Designing a minibinder against CheW, one question at a time

A tyrosine at the very end of the target chain marks this binding site, beside a nonpolar patch bordered by loops. The target is the chemotaxis protein CheW from an Oscillospiraceae bacterium, and the binder is a helical protein of 69 residues. All structures and binding effects here are computed rather than measured, so they may be mistaken.

Target sequence: MEENTTQAILQASDDLSNRFLTFGIDGAVYGISLTNVLEIIGIQDITAVPNVPQHIKGLINLRGKVVPVIDTRLKMGKEERDYDSLTCIIVIDIQDMHIGLIVDRVEEVISIDLEHAAVPPKAGMEDKQFLSSVVERDNHTVLNIDLEKFMADDLRQY

Starting binder: MSLAEFERREGPGQLRMLRWLYDQAKKYAAEDPDSEEAKAYMSILERIGRDEGYGEELREILAELEREQ

At the outset, the binder's second helix lies against target Val66, Pro68, Met97 and that terminal Tyr158, while its third helix covers target Thr47, Val49 and Pro50. Each variant carries substitutions in the binder and is compared with the working design, the best one so far.

1. Does the p.Arg16Gly/p.Leu18Ala/p.Tyr41Trp variant lose predicted affinity for the target? Result: Yes, a large loss is predicted. No reliable bound arrangement emerges. In the working design, binder Arg16 rests on target Met97, and Tyr41 covers target Val49 and Pro50 while hydrogen bonding to the Pro50 backbone. Leu18 is marginal. Glycine may weaken the helix and tryptophan may fit poorly, but their effects cannot be separated.

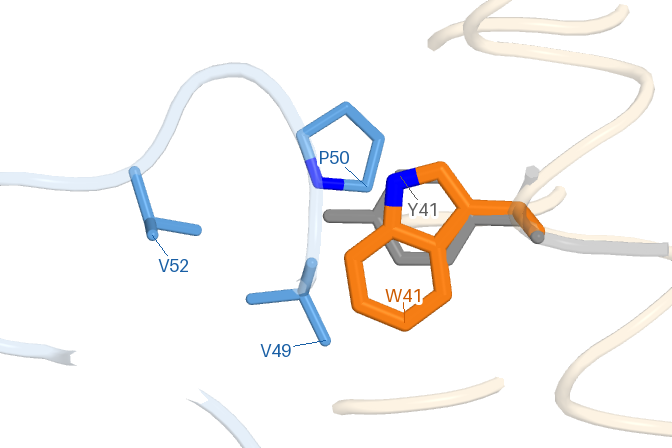
The p.Tyr41Trp substitution near target Val49, Pro50 and Val52, with the old side chain gray, the new one orange and target residues blue. Each close-up shows one of several predicted models, with close polar atoms joined by dashes; the text counts only contacts that most of the models share.

2. Is p.Met17Leu/p.Tyr22Trp/p.Lys39Arg/p.Tyr54Phe worth synthesizing for its predicted affinity? Result: No, it is predicted to bind worse. Binder Met17 sits against target Pro68, Met97 and Tyr158, whereas leucine here only grazes the patch. Position 54 loses target Val66, and positions 22 and 39 stay off the interface. New contacts elsewhere apparently fail to offset losses that include the salt bridge from binder Glu10 to target Lys65.

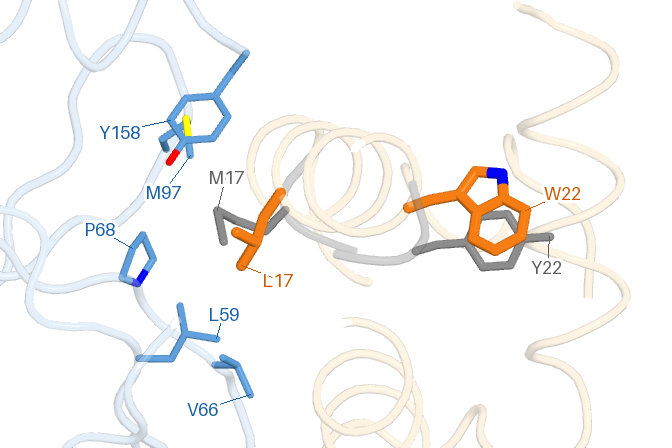
The p.Met17Leu and p.Tyr22Trp substitutions, with target Leu59, Val66, Pro68, Met97 and Tyr158.

3. What happens to binding in the p.Trp20Leu variant? Result: It is expected to drop sharply. Binder Trp20, in the second helix, lies against target Val52 and Tyr158, and with leucine the complex cannot be modelled convincingly. This lone substitution suggests that the broad indole ring spans a gap that a smaller nonpolar side chain cannot fill.

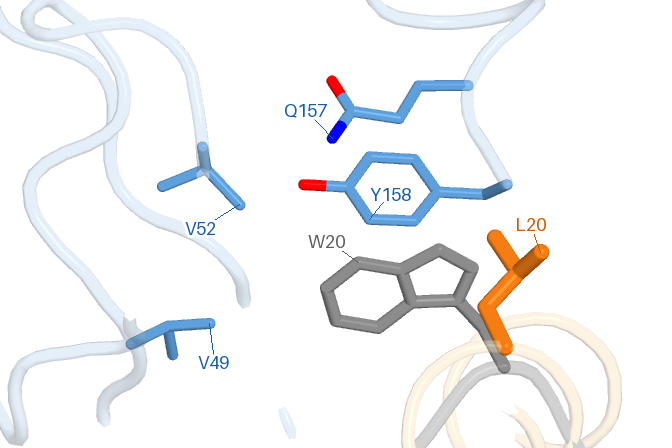
The p.Trp20Leu substitution, overlaid on the working design's pose, with target Val49, Val52 and Tyr158.

4. Is modelled affinity lost with p.Glu10Arg/p.Gln14His/p.Met17Leu? Result: Yes, the predicted loss is large. The binder finds no dependable placement. Arginine replaces the first-helix glutamate that pairs with target Lys65, potentially setting like charges together. Histidine may miss the hydrogen bond from binder Gln14 to the target Val66 backbone. With position 17 also changing, the cause stays open.

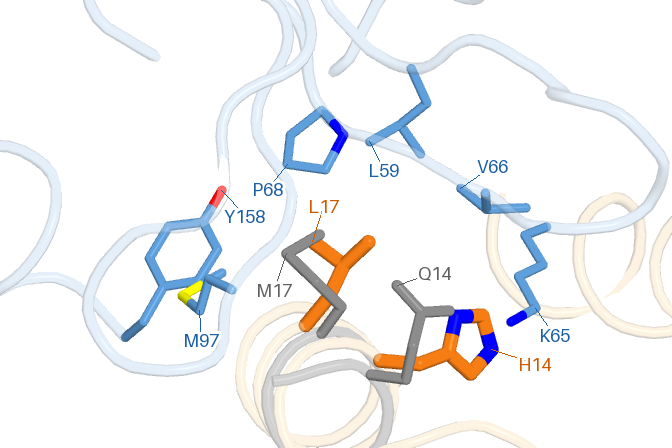
The p.Met17Leu and p.Gln14His substitutions, with target Lys65, Val66, Pro68 and Met97.

5. Would p.Glu10Leu/p.Gln14Phe/p.Tyr54His be worth making? Result: No, it is expected to bind far worse. Again the model settles on no trustworthy complex. Leucine cannot form a salt bridge with target Lys65, and a phenyl ring cannot hydrogen bond to the target Val66 backbone. Histidine also offers Val66 a smaller, more polar ring than binder Tyr54 does. Any of these could contribute.

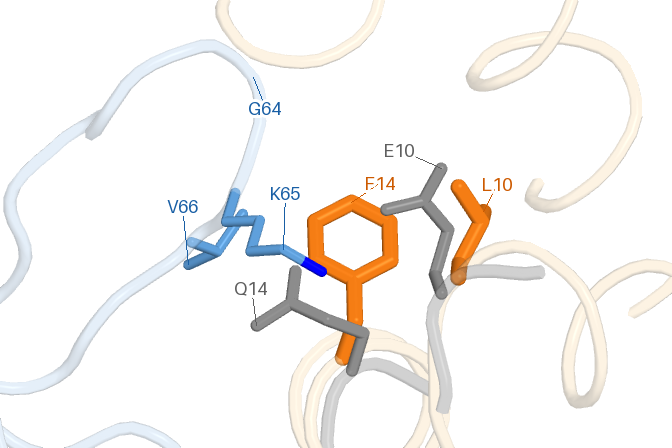
The p.Gln14Phe and p.Glu10Leu substitutions, overlaid on the working design's pose, with target Gly64, Lys65 and Val66.

6. How does binding respond to p.Met17Leu/p.Met42Arg/p.Tyr54Phe/p.Gly55Ser? Result: It is predicted to go up, and this becomes the working design. Binder Leu17 nestles against target Val66, Pro68 and Tyr158. In the loop after the third helix, Phe54 reaches target Asn61 as well as Val66, and Ser55 forms a backbone hydrogen bond with target Gly64. Arg42 makes no lasting contact. Leu17 and Phe54 also appear in variant 2, so their value seems to depend on their surroundings, perhaps a better-anchored loop.

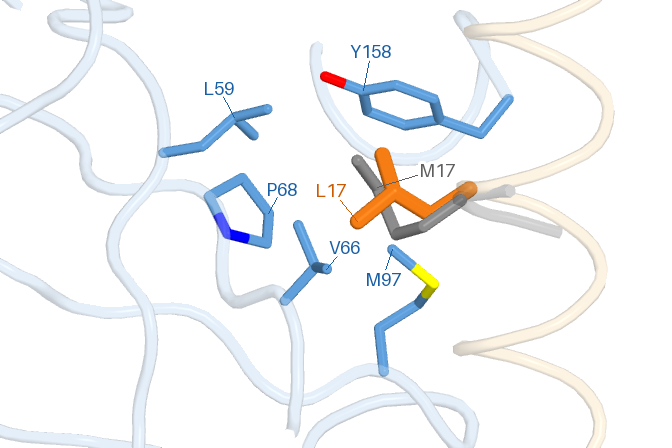
The p.Met17Leu substitution, with target Leu59, Val66, Pro68, Met97 and Tyr158.

7. Is p.Arg47Gln expected to cost affinity? Result: No, predicted affinity is about the same, and the working design is unchanged. Binder Arg47, in the third helix, hydrogen bonds to target Thr47, which the shorter glutamine scarcely reaches. That bond appears dispensable, as is common where water can replace a polar partner.

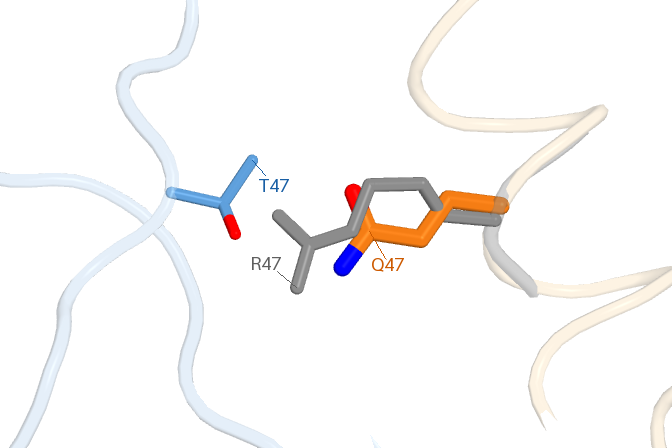
The p.Arg47Gln substitution beside target Thr47.

8. Do the predictions make p.Lys27Arg/p.Arg47Gln/p.Ile61Val worth synthesizing? Result: Probably not; computed binding looks unchanged, and the variant is set aside. Binder Gln47 again gives up the bond to target Thr47. The conservative swaps at binder positions 27 and 61, in the second and fourth helices, make no sustained target contact before or after.

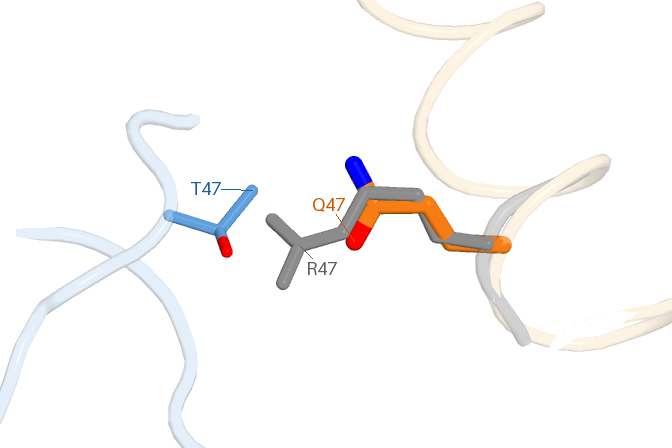
The p.Arg47Gln substitution in this variant, with target Thr47.

9. What does p.Gln14Met do to binding? Result: Modelled binding goes down. Binder Gln14, early in the second helix, leans on target Lys65 and hydrogen bonds to the Val66 backbone. Methionine touches both but loses the bond, and binder Arg16 slips off target Met97. Since the side chains are similar in size, the amide seems to be what matters.

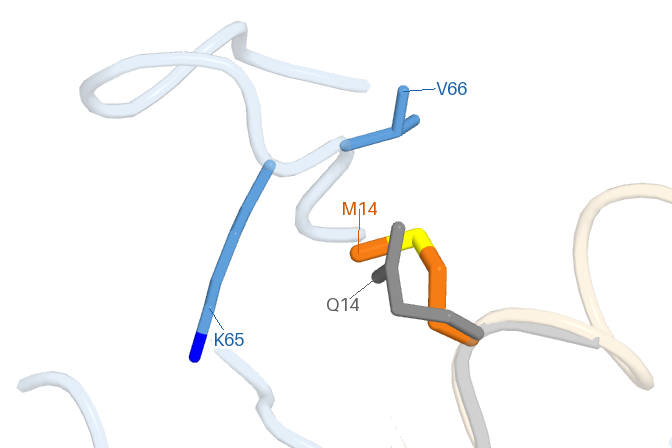
The p.Gln14Met substitution beside target Lys65 and Val66.

10. Does the p.Gln14Phe/p.Phe54Tyr/p.Ser55Gly variant lose predicted affinity? Result: Yes, the computed loss is large. Binder Phe14 meets target Lys65 and Val66 without the hydrogen bond. The restored Tyr54 merely brushes target Gly64, and the backbone bonds from binder positions 55 and 53 to target Gly64 and Asn61 disappear. Loosening helix and loop together plausibly explains the size of the drop.

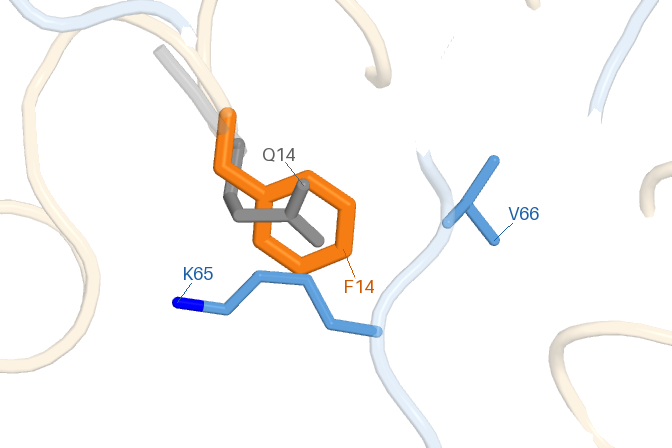
The p.Gln14Phe substitution beside target Lys65 and Val66.

11. Is p.Arg16His/p.Leu17Gln/p.Glu37Val a good candidate, going by computed affinity? Result: No, it is predicted to bind much worse. Of the target residues around binder Leu17, glutamine retains only Pro68, losing Val66 and Tyr158. His16 trades a hydrogen bond to the target Gln95 backbone for one to Tyr158, while Val37 keeps its hold on target Pro50. A polar amide in the nonpolar patch is the likeliest problem, though it is not tested alone.

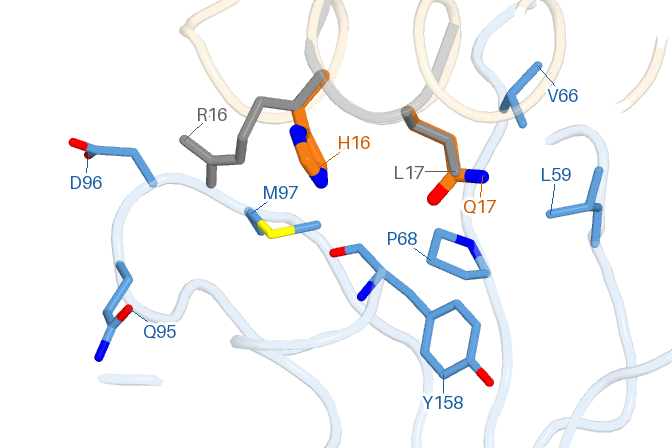
The p.Leu17Gln and p.Arg16His substitutions, with target Val66, Pro68, Gln95, Met97 and Tyr158.

12. What happens to binding with p.Glu10Leu/p.Pro12Leu/p.Phe54Trp? Result: It is expected to fall. Binder Trp54 adds target Lys65 to the contacts of phenylalanine, but Leu12 hardly reaches target Asp96, where proline sits snugly. Position 10 loses an already faint touch on Lys65. Binder Arg16 also leaves target Gln95 and Met97 for the Tyr158 backbone, so disturbance at the start of the second helix may outweigh the larger ring.

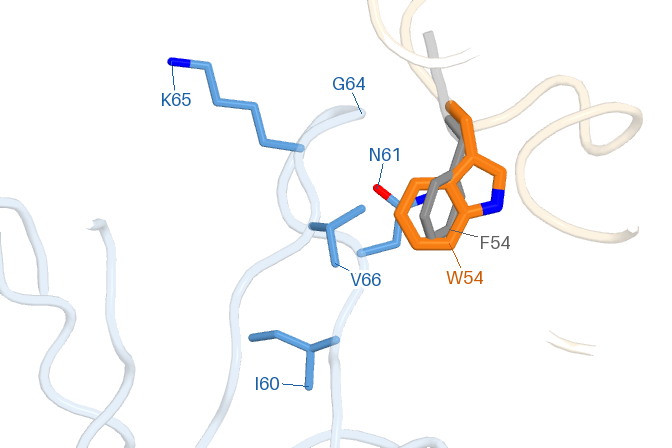
The p.Phe54Trp substitution, with target Asn61, Gly64, Lys65 and Val66.

13. Is modelled affinity lost in the p.Arg47Gln/p.Gly49Lys/p.Glu57Ser variant? Result: No, it is predicted to gain affinity and becomes the working design. Binder Gln47 only skims target Thr47, and neither Lys49 nor Ser57 engages the target. Nearby, however, binder Phe54 gains target Lys65, and Ser55 adds a hydrogen bond to the target Gly64 backbone. Since p.Arg47Gln alone is neutral, the other substitutions may help position the loop, perhaps because lysine suits a helix better than glycine.

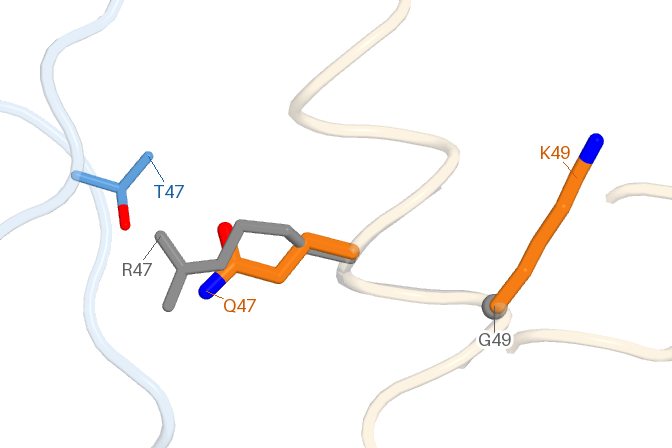
The p.Arg47Gln and p.Gly49Lys substitutions, with target Thr47.

14. Would p.Leu17Met/p.Trp20Phe/p.Glu37Gln be worth synthesizing? Result: No, it is expected to bind worse. Binder Phe20 keeps target Tyr158 but loses Val49 and Val52, which tryptophan also covers. Met17 exchanges target Val66 for Met97, and Gln37 stays on target Pro50. The smaller ring at position 20 is a reasonable suspect, in line with variant 3, although position 17 may share the blame.

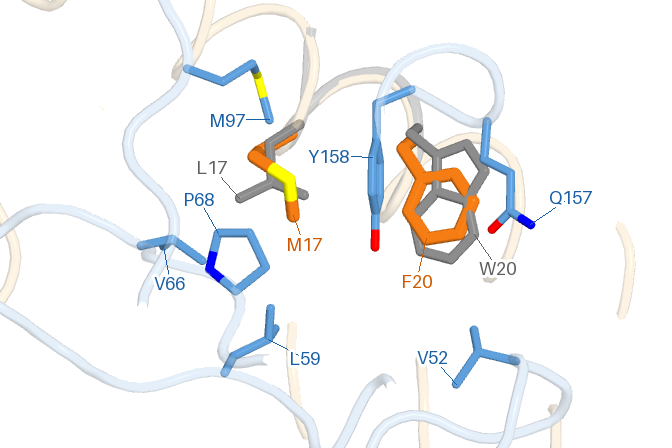
The p.Leu17Met and p.Trp20Phe substitutions, with target Val52, Val66, Pro68, Met97 and Tyr158.

15. How does binding respond to p.Leu65Phe? Result: Computed binding goes up, and the substitution joins the working design. Binder position 65 lies in the fourth helix and has no consistent target contact with either side chain, so the contacts do not explain the gain. Better packing within the binder is one possibility.

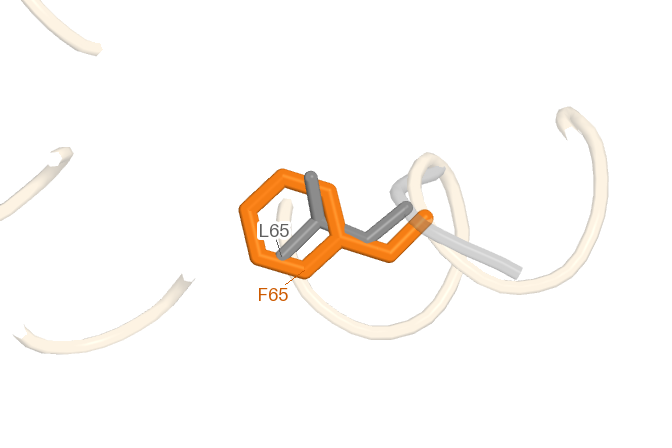
The p.Leu65Phe substitution, with no target residue close enough to be drawn.

16. Is p.Gln14Asn/p.Arg16Met/p.Ser55Asn expected to cost affinity? Result: Yes, a loss is predicted. Binder Asn14 keeps an amide but, one carbon shorter, no longer bonds to the target Val66 backbone. Met16 rests on target Tyr158, giving up arginine's contacts with Gln95 and Met97. Asn55 preserves the backbone pairing with target Gly64 but not serine's additional bond. These polar positions seem to need the right reach as well as the right chemistry.

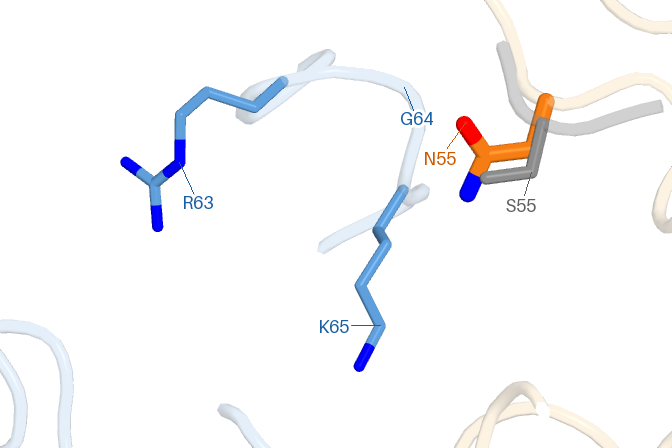
The p.Ser55Asn substitution beside target Arg63, Gly64 and Lys65.

17. Is p.Gly13Tyr/p.Gln14Phe/p.Ile48Leu/p.Phe54Val worth making for its predicted affinity? Result: No, it is predicted to bind far worse. No credible docked structure is found. Binder Gly13 lies close enough to target Asp96 for their backbones to hydrogen bond, so tyrosine may not fit. The other substitutions all alter binder residues that meet target Val66, removing an amide, reshaping a branch and taking away a ring. No single cause can be picked out.

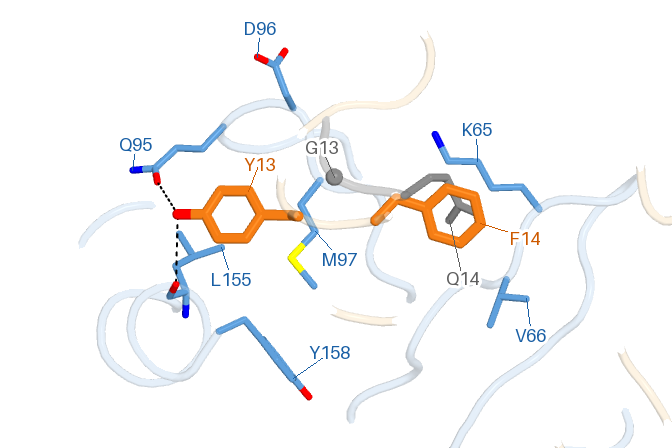
The p.Gly13Tyr and p.Gln14Phe substitutions, with target Lys65, Val66, Gln95, Asp96 and Met97.

18. What happens to binding in the p.Phe6Leu/p.Ile48Leu/p.Gly53Glu/p.Ser57Glu variant? Result: It is predicted to go down. Binder Leu48 still meets target Val66, and positions 6 and 57 remain off the interface. Glu53 loses the backbone bond that glycine makes to target Asn61, and binder Ser55 loses its additional bond to target Gly64. The loop may need a shape that glycine adopts easily, though restoring Glu57 could also unsettle it.

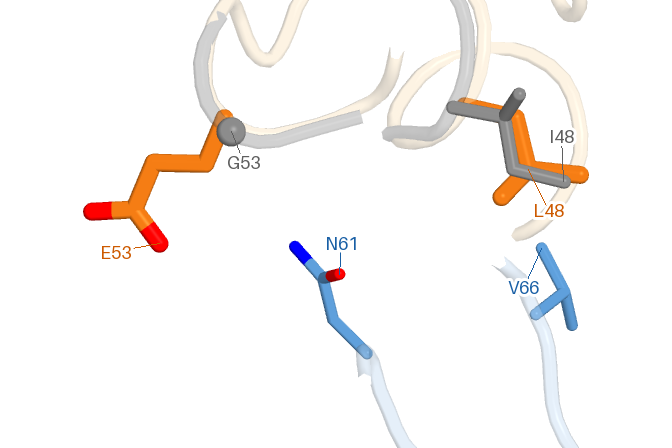
The p.Gly53Glu and p.Ile48Leu substitutions, with target Asn61 and Val66.

The best design overall is variant 15, which carries p.Met17Leu/p.Met42Arg/p.Arg47Gln/p.Gly49Lys/p.Tyr54Phe/p.Gly55Ser/p.Glu57Ser/p.Leu65Phe. It is predicted to bind far better than the starting binder, and its interface is modelled with confidence.

Final binder: MSLAEFERREGPGQLRLLRWLYDQAKKYAAEDPDSEEAKAYRSILEQIKRDEGFSESLREILAEFEREQ

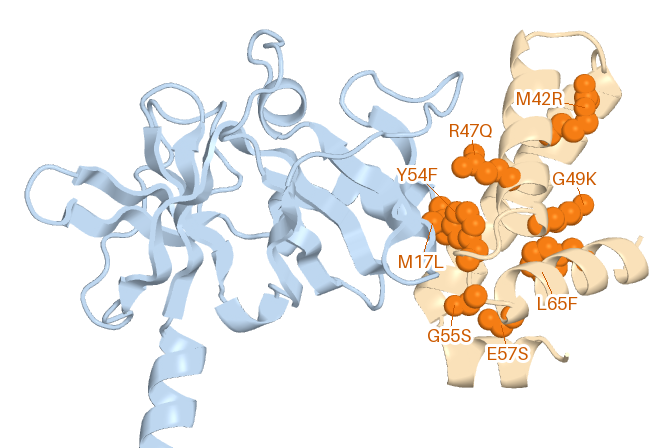
The final complex, with the target pale blue, the binder pale orange and side chains that differ from the start as orange spheres.

For this target, the predictions favor a nonpolar center bordered by hydrogen bonds to the target's backbone. The clearest preferences are for tryptophan at binder position 20, spanning target Val49, Val52 and Tyr158, and glutamine at 14, reaching the Val66 backbone. Leu17 suits the patch of target Val66, Pro68 and Tyr158, while binder Leu21, Tyr41, Ile44 and Ile48 extend the nonpolar cover.

At the edges, on evidence from combined substitutions, they favor binder Pro12, Gly13 and Arg16 against target Gln95 to Met97, and a Gly53, Phe54, Ser55 loop against target Asn61 and Gly64 to Val66. The bond to target Thr47 looks optional, and positions away from the interface, such as binder 65, can still help. The changes to avoid are a smaller side chain at binder position 20, a nonpolar or shorter one at 14, and probably a polar one at 17 or bulk in place of the glycines at 13 and 53.